# Minibinder design against a Myxococcota TerB family protein

## The starting design and its interface

The starting design is a 69-residue helical minibinder directed at a TerB family tellurite resistance protein from Myxococcota. The target sequence may represent a single domain of that protein.

Target sequence: MWPAFLRAVGLFDFLRAPSADDNDLVLLRAVRREMGAAPEDDAKIVAAVVGLLGQVAYWDRPYLPEEKAPIRNALAHVDELSPGGIENILRTLHNSISKIAEHEAREYARFLKELADRDLRLYVLDLLLDVAAADQNVSVAEMSLIRRLTEALGLSQAEYNASQARHEAHLASRRV

Starting design: MRRQYLLYMLLFGPARGNPYGRRQLQRLFARAARRASDPDWRRFLESAAADPDDAREAWREYVRARRRR

Every structure here is modeled, and every verdict on binding is a prediction drawn from those models rather than a measurement.

Binder helix 1 lays L6, L7, L10 and L11 against a hydrophobic surface that includes target I45, V46, V49, A74, V78, L120 and V124. Helix 2 rests Q24 and L25 on target Y123, and L28 on target D119 and L120. Around this core, binder arginines pair with an acidic rim: R2 with D42 and E80, R3 with D41, R31 and R35 with D119, and R56 with D79.

Each trial makes one or more substitutions in the parent, the best design so far, and is judged against it.

## The loop and the start of helix 2

In trial 1, Y20H is predicted to be neutral. Histidine lies against target H170 just as tyrosine does, which suggests that this contact has no special need for the larger ring. The parent keeps Y20.

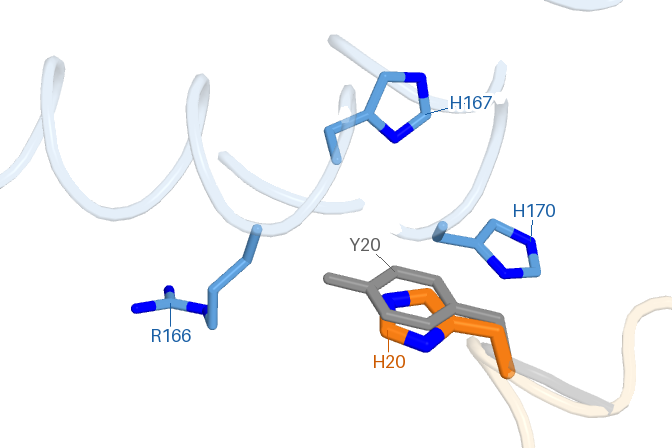
Y20H near target R166, H167 and H170, with the old side chain in gray, the new one in orange and target residues in blue. Dashes in these pictures mark polar contacts in a single prediction; the description keeps to bonds found in a majority of the models.

Trial 2, R16H, also leaves predicted binding about the same and is not kept. The loop arginine only grazes target H77, and histidine only grazes target N73, so there appears to be little to gain or lose.

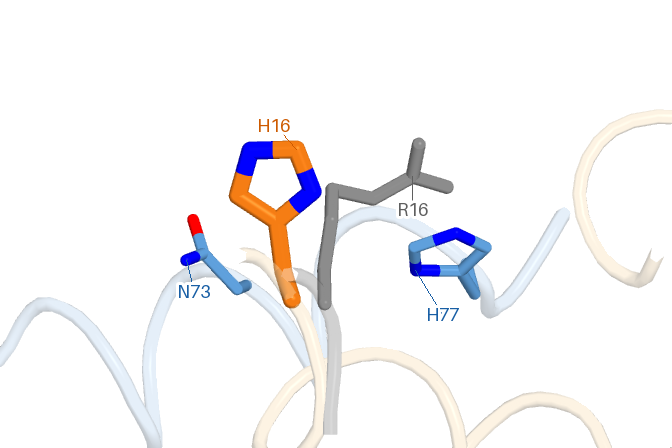
R16H beside target N73 and H77.

## Helix 2 at target D119 and L120

Trial 3, L28E, gives a far poorer predicted binder. Leucine sits against target D119 and L120, whereas the variant cannot be placed reliably on the target. A likely reason is that glutamate removes hydrophobic packing while bringing a negative charge close to an aspartate.

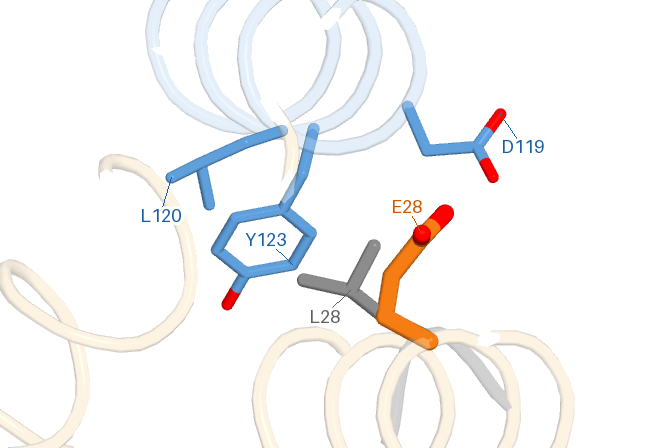
L28E overlaid on the parent's pose, with target D119, L120 and Y123.

In trial 4, R31E is predicted to be harmless, though no improvement. The salt bridge to target D119 disappears, glutamate finds no lasting partner, and binder L28 loses contact with target L120. The bridge seems dispensable, perhaps because binder R35 also pairs with D119.

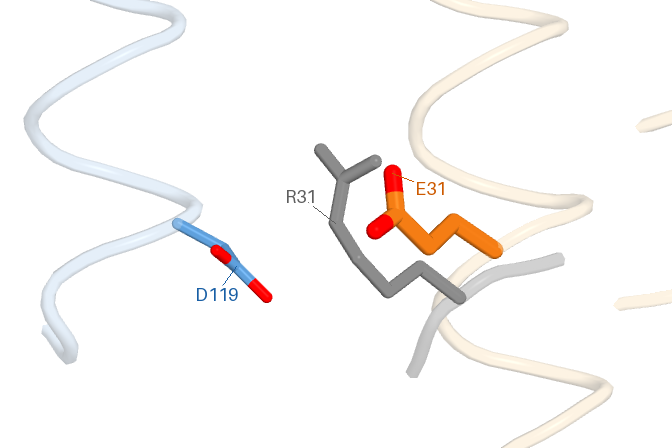
R31E and target D119.

Trial 5, L28I+R35I, is a large predicted loss. The parent's L28 packs against target D119 and L120 and its R35 pairs with D119, but the variant has no dependable bound model. Either the altered shape at 28 or the missing charge at 35 could be responsible.

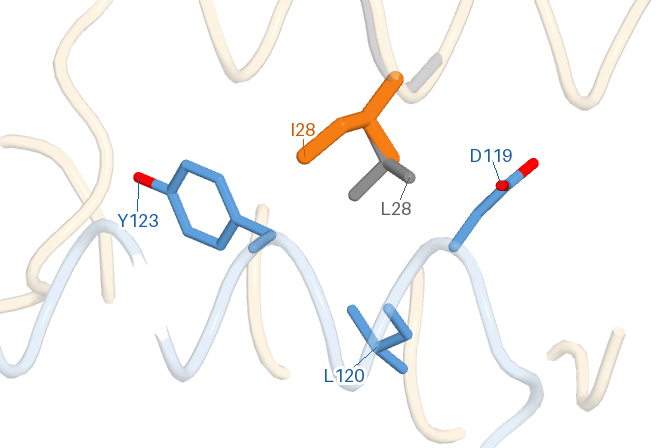
L28I superimposed on the parent's pose, near target D119, L120 and Y123.

R31H, in trial 6, performs on a par with the parent in silico. A hydrogen bond to target D119 replaces arginine's salt bridge and packing. Together with R31E, this marks position 31 as tolerant. The starting design is still the parent.

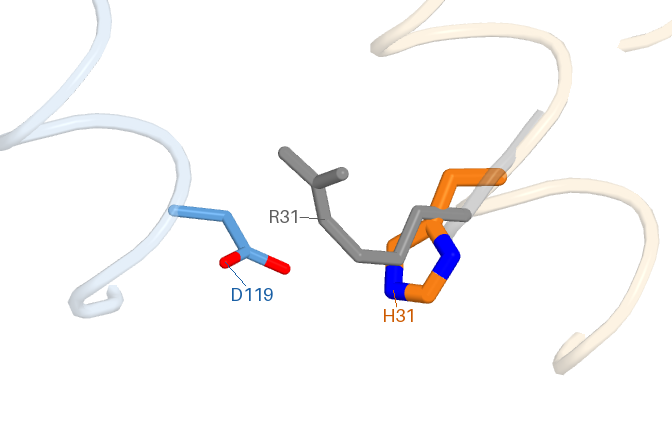
R31H next to target D119.

## Helix 1 on the hydrophobic surface

Trial 7, L10I, gives a far better predicted binder and becomes the parent. Isoleucine keeps leucine's contacts with target V46, V49, A74 and V78 and gives up I45. Elsewhere, binder L11 reaches target V49, while binder R2 gains target P39 and loses its bridge to E80. A side chain that branches nearer the backbone may seat the helix better, although the contacts alone do not explain so large an effect.

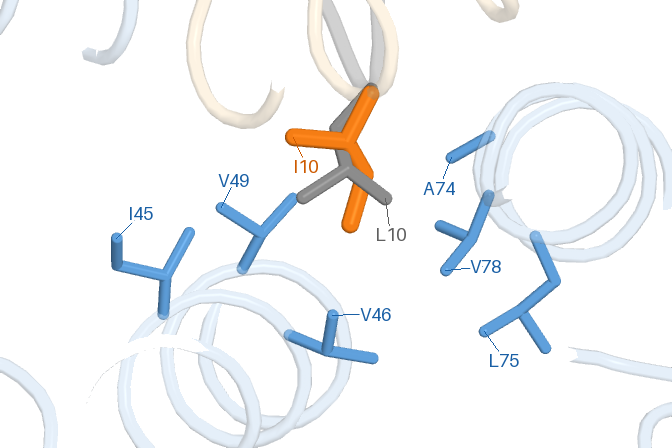
L10I among target I45, V46, V49, A74, L75 and V78.

## Helix 2 along target Y123 to D130

In trial 8, Q24E+L25F is predicted to be strongly deleterious. Both original residues lean on target Y123, and the variant's placement is too uncertain to assign contacts. Glutamate may be repelled by nearby target D126, or phenylalanine may crowd Y123, but the trial cannot separate the two.

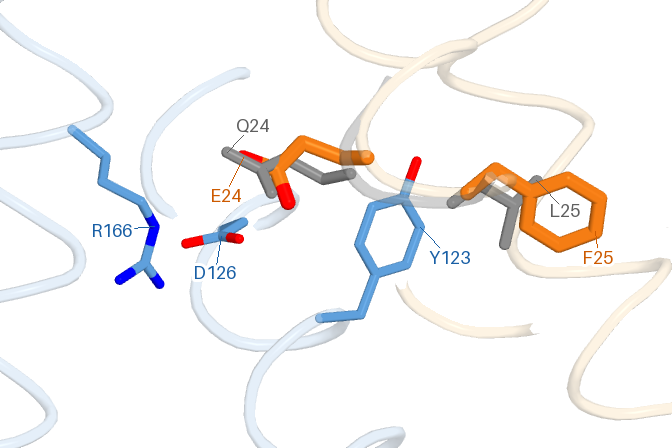
Q24E+L25F with target Y123, D126 and R166.

Trial 9, G21R, is a predicted gain and is carried forward. Glycine scarcely reaches target Y123. Arginine extends along target D126, L127 and D130, making a hydrogen bond to the D126 backbone and a salt bridge to D130. Binder Q24 also gains a hydrogen bond to D126, while binder R2 and L28 let go of target P39 and L120, respectively. The benefit plausibly comes from filling empty space with a long, positive side chain beside acidic residues.

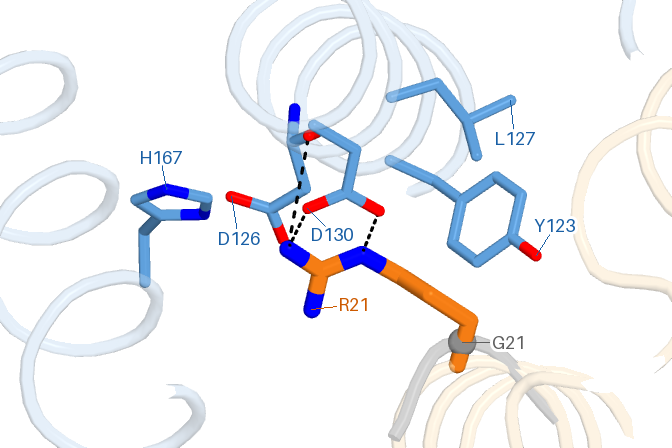
G21R alongside target Y123, D126, L127 and D130.

## The end of helix 1 and the face of helix 2

Trial 10, F12Y+Q24S, makes no appreciable predicted difference. Tyrosine takes over phenylalanine's contact with target H77, and serine still meets target Y123 but lacks the hydrogen bond to D126. New salt bridges from binder R21 to target D126 and from binder R35 to target D117 may compensate. Neither substitution is kept.

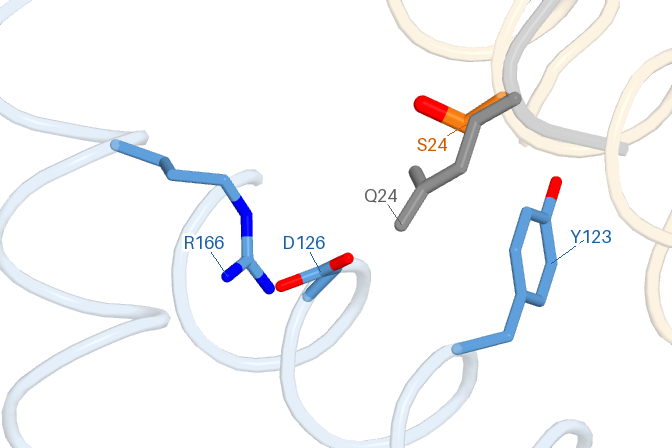
Q24S near target Y123, D126 and R166.

In trial 11, P14F+A32H is predicted to be neutral, and the parent stands. Proline touches target A74 and L127, whereas phenylalanine reaches V49, L53, I71 and A74. Binder A32 has no stable partner, but histidine hydrogen-bonds to target D117 and D119 and rests on L120. Meanwhile, binder L6 loses target I45 and binder L11 loses target V49, so the added contacts may come at the expense of core packing.

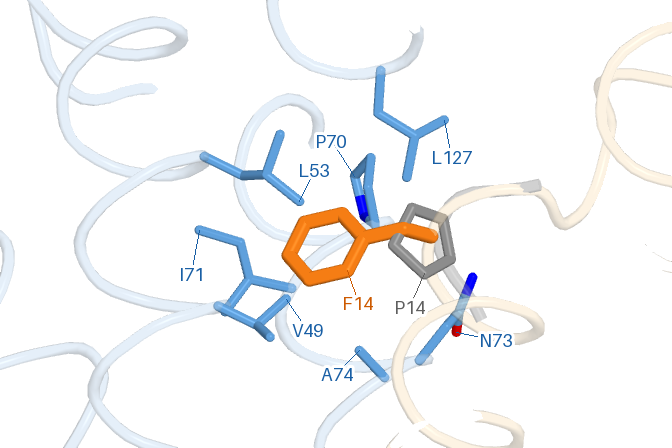
P14F among target V49, L53, I71, A74 and L127.

Trial 12, F12A+Y20R, outperforms the parent in silico, and both substitutions are carried forward. Alanine largely gives up phenylalanine's contact with target H77, while binder M9 and R56 gain backbone-mediated hydrogen bonds with that histidine. R20 keeps the contact with target H170 and adds a salt bridge to D130. Binder L28 regains target L120, though binder R21 and Q24 lose their contacts with target D126. Extra room near H77 or the new charge pair could account for the gain, and neither substitution is tested alone.

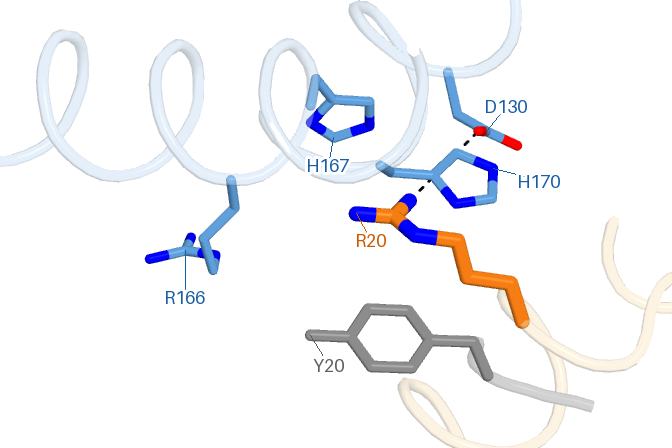
Y20R with target D130, R166, H167 and H170.

## Helix 1 around target A74

Trial 13, the reversion I10L, gives a poorer predicted binder. Leucine recovers target I45 on top of the contacts isoleucine makes, but binder L6 loses I45 and binder R56 loses its hydrogen bond to target H77. Isoleucine is thus favored in two backgrounds, apparently for its shape, and it stays.

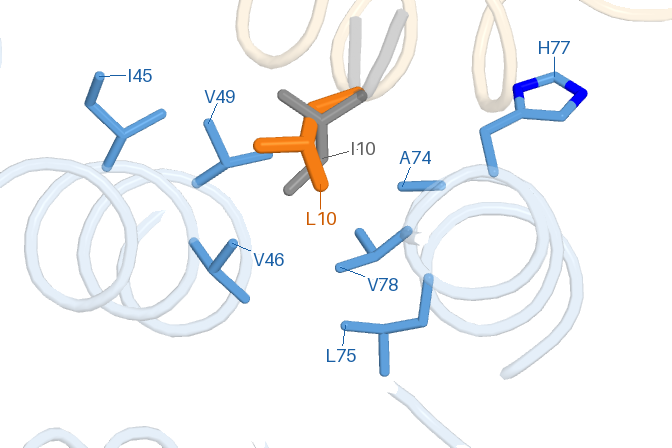
I10L among target I45, V46, V49, A74, H77 and V78.

In trial 14, G13N+P14W underperforms by a wide margin in silico. Asparagine packs against target A74 and H77, which glycine only brushes. Tryptophan trades proline's contacts with target P70, A74 and L127 for L53 and I71. Binder L6 and L11 lose target V46 and V49, respectively, and binder M9 loses its hydrogen bond to H77. The combined bulk may lever helix 1 out of position. Since phenylalanine at 14 is tolerated in trial 11, a large ring there is not necessarily harmful.

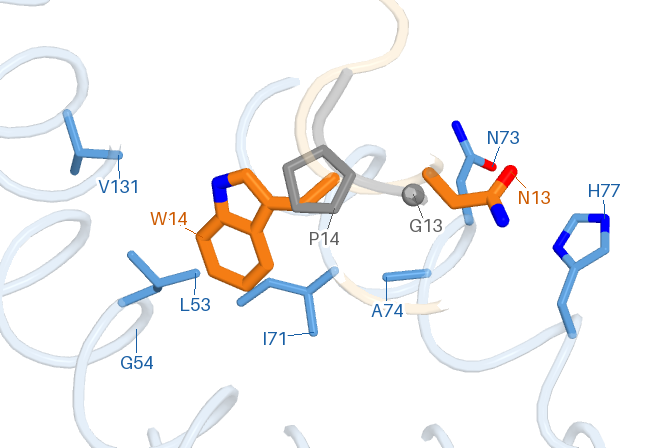
G13N+P14W near target L53, I71, N73, A74 and H77.

## Helix 2 at target D130 and H170

Trial 15, R20L, is predicted to be neutral, so R20 remains. Leucine holds the contact with target H170 without the bridge to D130. Binder N18 gains a hydrogen bond to D130 and binder R21 adds packing on target Y123 and D126, while binder L28 loses target L120 and binder R35 loses its bridge to target D119. The R20 salt bridge therefore looks optional, which cautions against crediting it with the gain in trial 12.

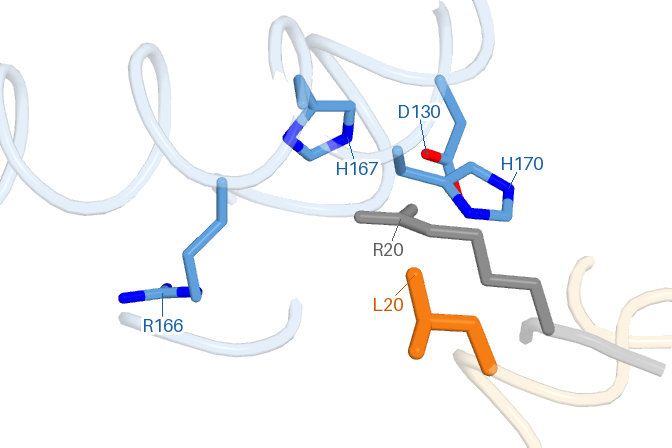
R20L beside target D130, R166, H167 and H170.

## The whole interface

The best design is the one from trial 12, carrying L10I+F12A+Y20R+G21R. It is a far better predicted binder than the starting design, and its interface is modeled with confidence.

Final design: MRRQYLLYMILAGPARGNPRRRRQLQRLFARAARRASDPDWRRFLESAAADPDDAREAWREYVRARRRR

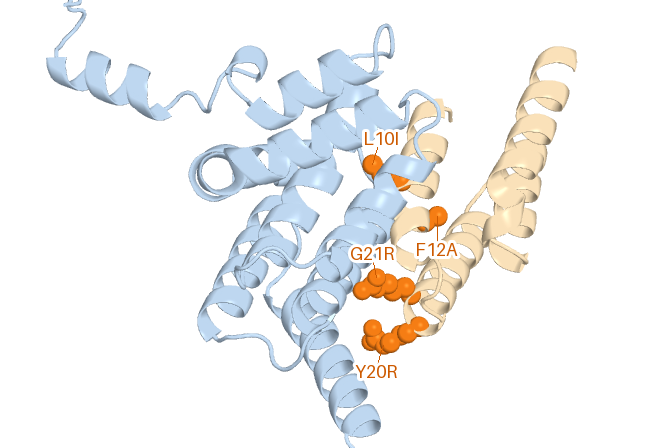
The final complex, with the target in pale blue, the binder in pale orange and side chains that differ from the start as orange spheres.

The predictions favor a closely fitted hydrophobic helix bordered by positive charge. Binder L6, L7, I10 and L11 form the modeled core, with a clear preference for isoleucine over leucine at 10. On helix 2, L25 and L28 cover the patch around target Y123 and L120, and arginine is favored over glycine at 21, where it reaches target L127 and D130. Binder R2, R3, R35 and R56 pair with the acidic rim, though none is tested alone.

Other binder positions allow more freedom. Position 12 does not need an aromatic ring, position 20 accepts varied side chains that reach target H170, and positions 16 and 31 can do without arginine. The predictions argue against glutamate at 28 and against the pairs L28I+R35I, Q24E+L25F and G13N+P14W. By inference, the things to avoid are negative charge at packed positions beside the target's aspartates, and added bulk that unseats helix 1.